Target, DNA mismatch repair protein MutT from Schleiferiaceae: MGKRFSIRVYAIIDLDSANHILATREFYKGVEMVKFPGGGMQWGEGIFDALHRELSEELGLELYDAEQFYVYEKPIISVFDPEISVIPIYYRVYPKQSFEIRNNEILQLLPLSVSESSINLLTFENDRQAMLYYLKNFSKK

Starting antibody Fv: VH: EVKLVESEGGLVQPGSSMKFSCTASGFTFKYREMAWVRQVPGKGLEWVANINSNGLEIDYLDSLKSRFIISRDNAKNILYLQMSSLKSEDTATYYCARLPKKKFFRYWGQGTTLTVSS VL: DIVMTQSQKFMSTSVGDRVSVTCKASQNIYNEVAWYQQKPGQSPKALIYSASRRFSGVPDRFTGSGSGTDFTLTINNVQSEDLAYFCQQYDELPLTFGGGTKLEIK

In silico complex, binder last:
Amino acid sequence: MGKRFSIRVYAIIDLDSANHILATREFYKGVEMVKFPGGGMQWGEGIFDALHRELSEELGLELYDAEQFYVYEKPIISVFDPEISVIPIYYRVYPKQSFEIRNNEILQLLPLSVSESSINLLTFENDRQAMLYYLKNFSKK
Amino acid sequence: EVKLVESEGGLVQPGSSMKFSCTASGFTFKYREMAWVRQVPGKGLEWVANINSNGLEIDYLDSLKSRFIISRDNAKNILYLQMSSLKSEDTATYYCARLPKKKFFRYWGQGTTLTVSS
Amino acid sequence: DIVMTQSQKFMSTSVGDRVSVTCKASQNIYNEVAWYQQKPGQSPKALIYSASRRFSGVPDRFTGSGSGTDFTLTINNVQSEDLAYFCQQYDELPLTFGGGTKLEIK
Repeated sequence: MGKRFSIRVYAIIDLDSANHILATREFYKGVEMVKFPGGGMQWGEGIFDALHRELSEELGLELYDAEQFYVYEKPIISVFDPEISVIPIYYRVYPKQSFEIRNNEILQLLPLSVSESSINLLTFENDRQAMLYYLKNFSKK
Repeated sequence: EVKLVESEGGLVQPGSSMKFSCTASGFTFKYREMAWVRQVPGKGLEWVANINSNGLEIDYLDSLKSRFIISRDNAKNILYLQMSSLKSEDTATYYCARLPKKKFFRYWGQGTTLTVSS
Repeated sequence: DIVMTQSQKFMSTSVGDRVSVTCKASQNIYNEVAWYQQKPGQSPKALIYSASRRFSGVPDRFTGSGSGTDFTLTINNVQSEDLAYFCQQYDELPLTFGGGTKLEIK
């Protein structure tokens, strides 16, 4: 088991009716985390395949389109495996049709207001910086 | 609704081979990791193998690795378990299961029984 | 390999009682434990994940607690259908299960 990179793909999903975007609350190794939905790319998988798979598993979502908007450029070593260097890539996603957002058996869904006040609710710096970039470039006010 | 249906079980002799299939519906099969778990009569449950969504990452229980092959056909929504050089200790009910990131078993098939007896 | 030990193989109880089923891991597994119920002739049914969180549709009479190595499933208001309970760790491969605890309902 050597040092390796993990490409992590994450989604910002705009909940138009409430001026909110969707985050999740999840547990890993006893740690509760608030983050954008997504996860790691598997061997032999394209980036869009990974995004579709993760959103299908976490949210039951099928996508019409997805648009890359941010790559976190600073080094990240996984807090759970020091041999993994993480590269987070962020997408704006467009669901195919109306979907019902429901709590998942392993995730709690957490709407965040599209504002700077929501940034500190996110556990990880890469998510916070992605949110800042989103606010500057895609939100009103 | 998630539905997992294993193929019919059987009675075979030691040294034989057997292949189980599991037909999946109610979810996007190609996006889900899958597993086989068996239950030996009078004992508990034992994880057998898992396979990731595209079939390229596979884990086996070490004692079974040389004789069992997990595979999948994403076009047909079918999970497989090929078992060879069967022994009496392989007698069990085999369950097809869907495996989330956190590797607990939320969704199980009805189970299919393999009996290995001379 | 992580060994999951359910030291109580058999427990006598009555409808309406409160029982606690214990599970001990051979090493720290944080909260990476799930609990299952199994009725005769049926596949296992998932009850609890992350030591204390209920799956959707699981009655609140089932509660999980513990962390590290010691875990407990508490069953309030035991029903006539409550039969066997297994713990499972998912901290590392191989995934391993406890040997089970069977309730005898009187």

Structures and binding changes alike are computed predictions, not laboratory measurements. HC and LC mark the antibody's heavy and light chains, each numbered sequentially, and residues without a chain label belong to the target.

The site includes an acidic helix, where HC Lys101 forms salt bridges with Glu54 and Glu58, and HC Tyr31 lies against His52, Arg53 and Ser56. CDR-H2 meets a loop carrying Gln42 and Trp43. The light chain gathers around Lys29, and both chains reach another loop at Glu105 and Ile106. The starting design is the first parent.

## Round 1: HC Ser53Tyr, LC Asn31Ser

The variant carrying HC Ser53Tyr and LC Asn31Ser is predicted to be a far worse binder than the parent. In the parent, HC Ser53 hydrogen bonds to Gln42, while LC Asn31 only grazes Phe27 and Lys29. The variant cannot be placed reliably on the target, so its contacts are unknown. Tyrosine may be too large for the serine's place, although the two mutations are not separated here.

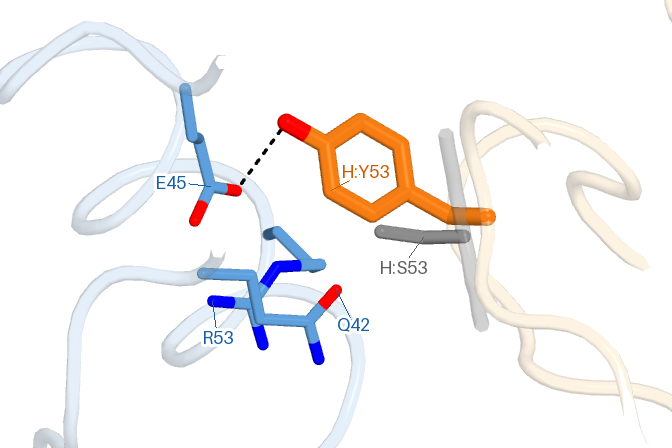
HC Ser53Tyr beside Gln42, Glu45 and Arg53, with the old side chain gray, the new one orange and target residues blue. Each close-up shows one of several predicted models, with close polar atoms joined by dashes; the discussion ignores those that don't recur across predictions.

## Round 2: HC Leu56Ala, LC Tyr30Asp, LC Arg53Tyr

Combining HC Leu56Ala, LC Tyr30Asp and LC Arg53Tyr is expected to impair binding. HC Ala56 still rests on Trp43, LC Asp30 keeps the Lys29 contact and adds Gly30, and LC Tyr53 brushes Gln108 where arginine had no regular partner. The losses appear elsewhere: HC Asn52 and HC Glu57 give up their hydrogen bonds to Gln42 and the Trp43 backbone, and HC Tyr31 leaves His52. A smaller side chain against Trp43 may let CDR-H2 shift. The parent stays.

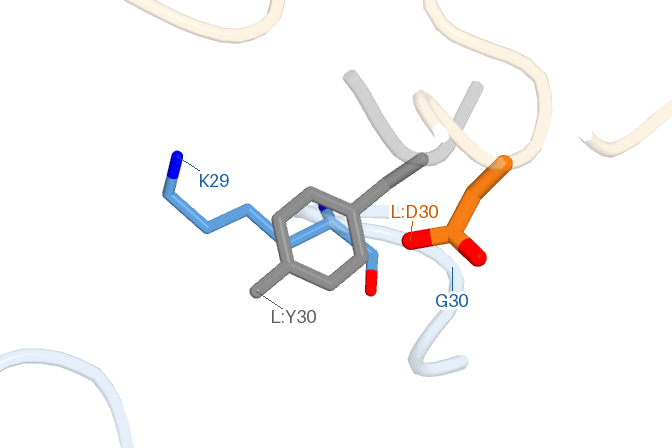
LC Tyr30Asp with target Lys29 and Gly30.

## Round 3: HC Ser53Asp, HC Arg106His

HC Ser53Asp with HC Arg106His is computed to be strongly unfavorable for binding. No dependable complex emerges. The parent uses these positions for a hydrogen bond to Gln42 and a salt bridge to Glu105. Histidine, shorter and mostly neutral, is unlikely to maintain that bridge, and aspartate may be repelled by nearby Glu45. Either could account for the result, and neither is kept.

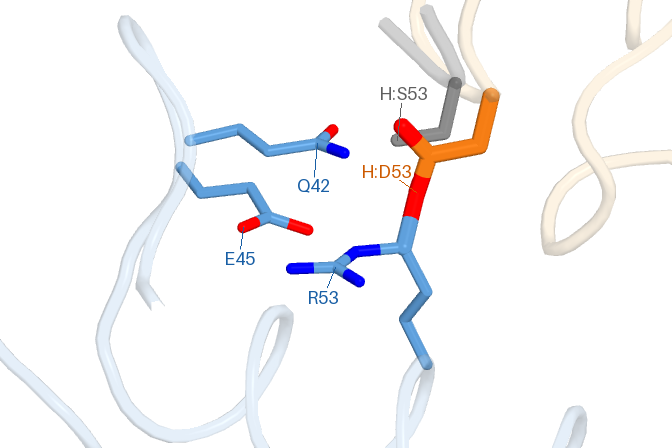
HC Ser53Asp with target Gln42, Glu45 and Arg53.

## Round 4: HC Thr28Tyr, HC Lys101Glu

After HC Thr28Tyr and HC Lys101Glu, the antibody is predicted to hold the target much more loosely than the parent does. HC Thr28 only skims Ser56 and Glu62. HC Lys101, besides pairing with Glu54 and Glu58, hydrogen bonds to the Gly38 backbone and, through its own backbone, to Glu57. The variant's placement is uncertain, but putting a negative charge among these glutamates is the likelier cause. Both mutations are dropped.

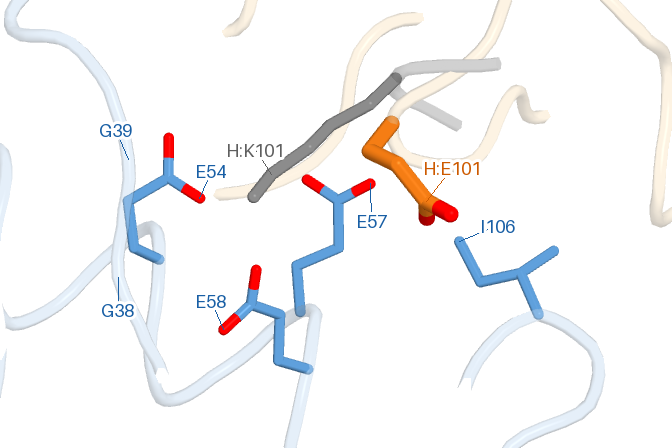
HC Lys101Glu, overlaid on the parent's pose, with target Gly38, Glu54, Glu57 and Glu58.

## Round 5: LC Arg53Asn, LC Asp91Ser

Entry for the LC Arg53Asn, LC Asp91Ser variant. Predicted verdict: improved binder. LC position 53 makes no lasting contact before or after. LC Ser91 keeps the backbone hydrogen bond to Lys29 and replaces the aspartate's salt bridge with a side-chain hydrogen bond. LC Glu32 now forms a salt bridge with that lysine, so removing one carboxylate may free Lys29 to pair with another.

HC Glu57 also gains contact with Gln42, and LC Asn31 with Phe27, while HC Lys102 loses its bond to the Phe27 backbone and HC Phe104 leaves Ile106. Neither mutation can be credited alone, and both enter the new parent.

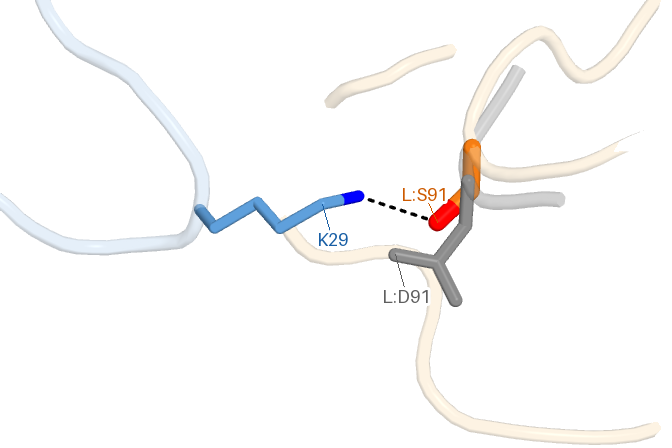
LC Asp91Ser with target Lys29.

## Round 6: HC Tyr31Asn, HC Leu56Phe, LC Tyr30Leu

With HC Tyr31Asn, HC Leu56Phe and LC Tyr30Leu, the antibody is modelled as a much poorer binder than the parent. All three positions supply packing in the parent: HC Tyr31 against the helix, HC Leu56 against Trp43 and LC Tyr30 against Lys29. Losing two broad rings while adding bulk beside Trp43 may spoil the fit, but there is no trustworthy pose to check this against. The parent is unchanged.

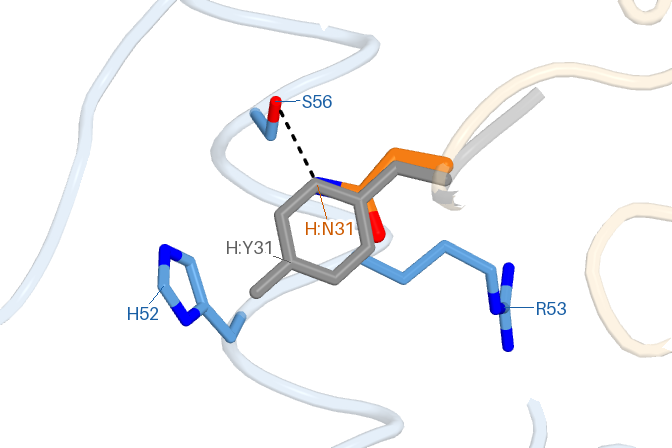
HC Tyr31Asn with target His52, Arg53 and Ser56.

## Round 7: HC Lys101Asn, HC Phe104His

HC Lys101Asn plus HC Phe104His is predicted to impair binding severely. HC Asn101 makes only a glancing contact with Glu57, without the lysine's salt bridges or hydrogen bonds. HC His104 scarcely reaches Glu105, where phenylalanine had rested, and HC Glu57 slips off Gln42. Asparagine appears to lack both the reach and the charge for the acidic helix, though histidine may share the blame. The pair is set aside.

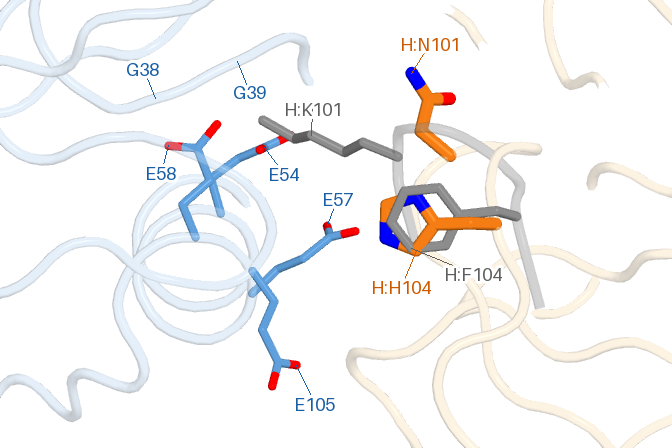
HC Lys101Asn and HC Phe104His with target Gly38, Glu54, Glu57, Glu58 and Glu105.

## Round 8: HC Ser53Tyr, LC Tyr30Asp

Pairing HC Ser53Tyr with LC Tyr30Asp is highly unfavorable for predicted binding. The mutations replace a hydrogen-bond partner of Gln42 and a ring against Lys29, and the complex becomes ill defined. LC Asp30 allowed a defined pose in round 2, on the earlier parent, whereas neither variant with HC Tyr53 has one. That points to crowding near Gln42 without proving it. The parent stands.

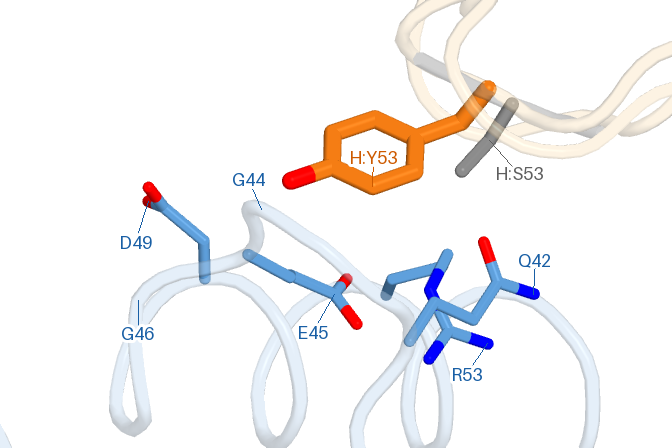
HC Ser53Tyr with target Gln42, Glu45, Asp49 and Arg53.

## Round 9: HC Asn52Tyr, HC Asn54Tyr, HC Lys101Ser

After HC Asn52Tyr, HC Asn54Tyr and HC Lys101Ser, the modelled grip on the target is far looser than the parent's. The two asparagines had hydrogen bonded to Gln42 and the Trp43 backbone, respectively, and bulky rings are unlikely to reproduce that geometry. Serine also cannot replace the lysine's salt bridges. With no credible pose, these explanations remain inferences. Nothing carries forward.

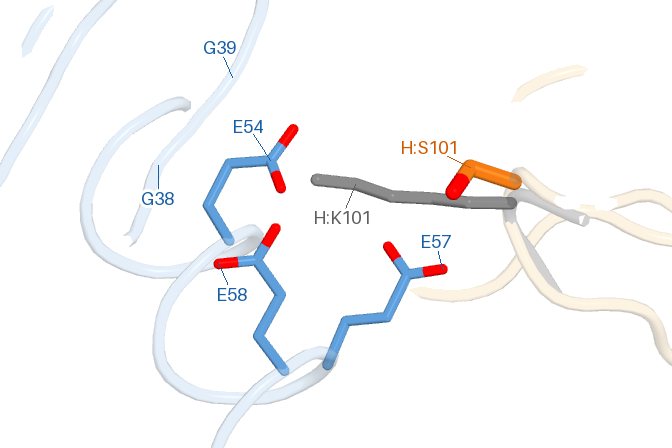
HC Lys101Ser with target Gly38, Gly39, Glu54, Glu57 and Glu58.

## Round 10: HC Glu57Gln, HC Lys101Gly, LC Glu32Asn

Entry for HC Glu57Gln, HC Lys101Gly and LC Glu32Asn together. Computed verdict: greatly impaired binder. The variant's position on the target is unresolved. It lacks the charges behind the parent's bridges to Glu54, Glu58 and Lys29, which plausibly matters more than the conservative swap beside Gln42 and Trp43. The parent is retained.

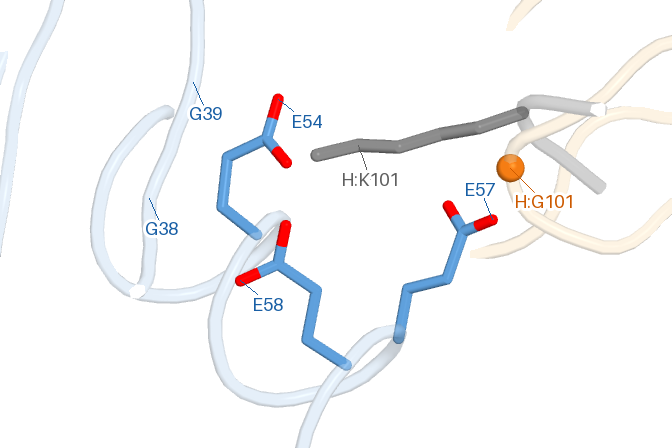
HC Lys101Gly, overlaid on the parent's pose, with target Gly38, Gly39, Glu54, Glu57 and Glu58.

## Round 11: HC Lys102Arg, HC Phe104Tyr, LC Tyr49Leu

The variant with HC Lys102Arg, HC Phe104Tyr and LC Tyr49Leu is predicted to be a better binder than the parent. Where lysine made only faint contacts, HC Arg102 forms a salt bridge with Glu26, hydrogen bonds to the Phe27 backbone and lies against Tyr28 and Ile106. Its flat guanidinium group, with several hydrogen-bond donors, seems suited to this partly acidic, partly nonpolar patch.

HC Tyr104 contacts Ile106 instead of Glu105, and LC Leu49 keeps Glu105 while adding Ile106. HC Lys101 loses its bond to Gly38. The arginine changes contacts most, but the gain belongs to the set, and all three mutations pass into the new parent.

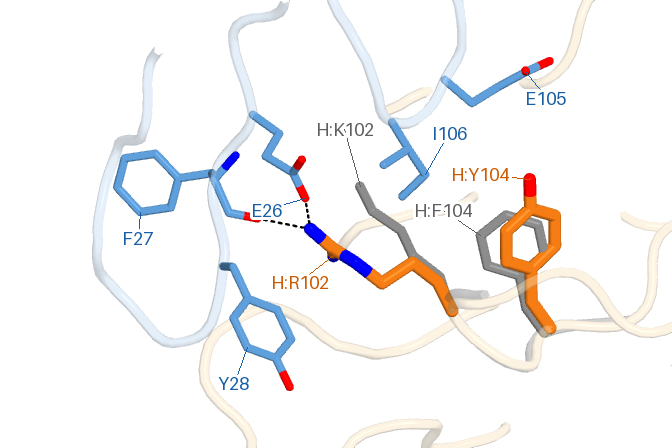
HC Lys102Arg and HC Phe104Tyr with target Glu26, Phe27, Tyr28, Glu105 and Ile106.

## Round 12: HC Arg106Ile, LC Tyr30Asn

HC Arg106Ile with LC Tyr30Asn is expected to weaken binding sharply. Isoleucine cannot form the arginine's salt bridge with Glu105, and asparagine offers less surface than the tyrosine that covered Lys29 and Gly30. Either loss could explain why no convincing complex is found. Both mutations are discarded.

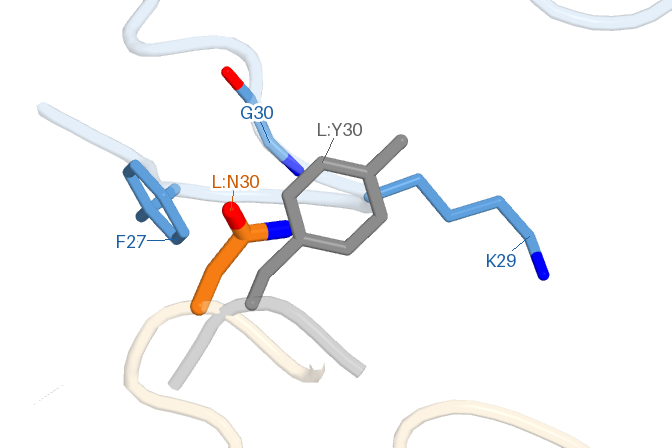
LC Tyr30Asn with target Phe27, Lys29 and Gly30.

## Round 13: HC Glu57Val, LC Leu49Gly, LC Phe55His

Together, HC Glu57Val, LC Leu49Gly and LC Phe55His are modelled as very unfavorable for binding. HC Val57 touches Trp43 but lacks the glutamate's hydrogen bond to its backbone. LC Gly49 loses Ile106 and hardly meets Glu105, while LC His55 preserves the phenylalanine's contact with Glu105.

Elsewhere, HC Arg32 gains a bond to the Ser56 backbone. HC Lys101 regains Gly38, but loses its backbone bond to target Glu57 and approaches the like-charged Lys35. Thinner packing and this repulsion may outweigh the gains. The parent stays.

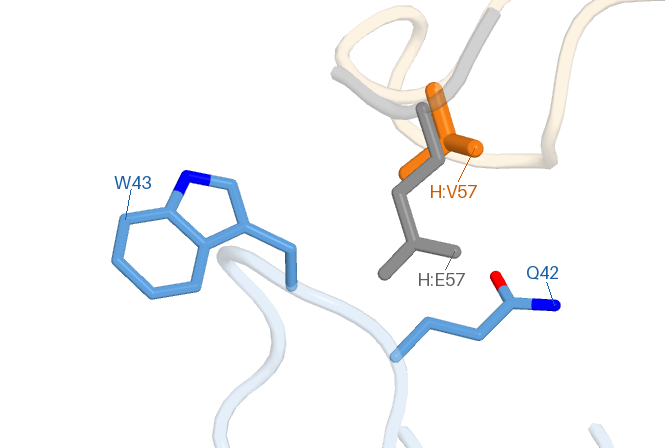
HC Glu57Val with target Gln42 and Trp43.

## Round 14: HC Asn54Asp, LC Asn53Ala

After HC Asn54Asp and LC Asn53Ala, the antibody is expected to hold on far more loosely than the parent. LC Asn53 has no consistent target partner, so suspicion falls on HC Asn54, which bonds to the Trp43 backbone. Aspartate has no amide to donate a hydrogen bond and brings negative charge near Glu45. The variant's pose is too uncertain to confirm this, and the pair is not kept.

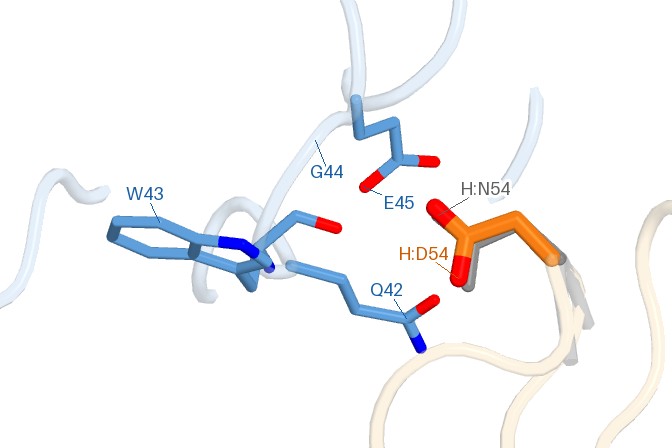
HC Asn54Asp with target Gln42, Trp43, Gly44 and Glu45.

## Final design

The best design is the round 11 variant: VH: EVKLVESEGGLVQPGSSMKFSCTASGFTFKYREMAWVRQVPGKGLEWVANINSNGLEIDYLDSLKSRFIISRDNAKNILYLQMSSLKSEDTATYYCARLPKRKYFRYWGQGTTLTVSS VL: DIVMTQSQKFMSTSVGDRVSVTCKASQNIYNEVAWYQQKPGQSPKALILSASNRFSGVPDRFTGSGSGTDFTLTINNVQSEDLAYFCQQYSELPLTFGGGTKLEIK

It carries HC Lys102Arg, HC Phe104Tyr, LC Tyr49Leu, LC Arg53Asn and LC Asp91Ser. It is predicted to bind far better than the starting design, and its interface is modelled with confidence.

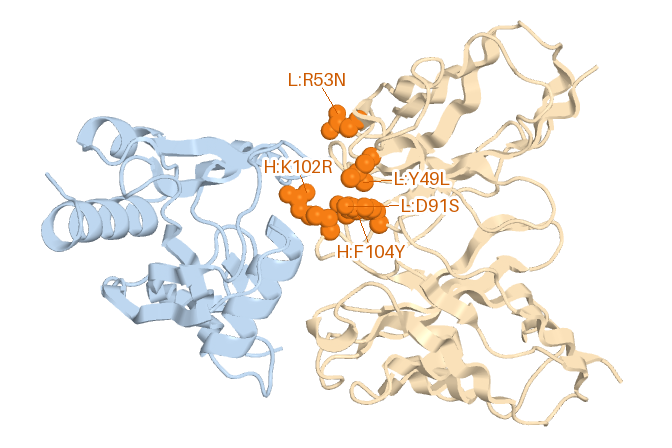
The whole final complex, with the target pale blue, the antibody pale orange and side chains that differ from the start as orange spheres.

## What the target wants

Every round changes several residues, so preferences at single positions are inferred. The predictions favor long, positive side chains in CDR-H3: HC Lys101 for Glu54 and Glu58, HC Arg102 for Glu26 and its neighbors, and HC Arg106 for Glu105.

At Gln42 and Trp43, they favor compact, neutral hydrogen-bonding residues, HC Asn52, HC Ser53 and HC Asn54, supported by HC Leu56 and HC Glu57. Around Lys29, the preferred arrangement is a carboxylate from LC Glu32, a hydroxyl from LC Ser91 and a ring from LC Tyr30. Aromatic or aliphatic surface completes the fit, with HC Tyr31 on the helix and HC Tyr104, LC Leu49 and LC Phe55 over the Glu105–Ile106 loop.

The predictions argue against removing the positive charge at HC 101 or HC 106, putting bulky or acidic residues at HC 52–54, and trimming the side chains that cover the helix, Trp43, Lys29 or Ile106.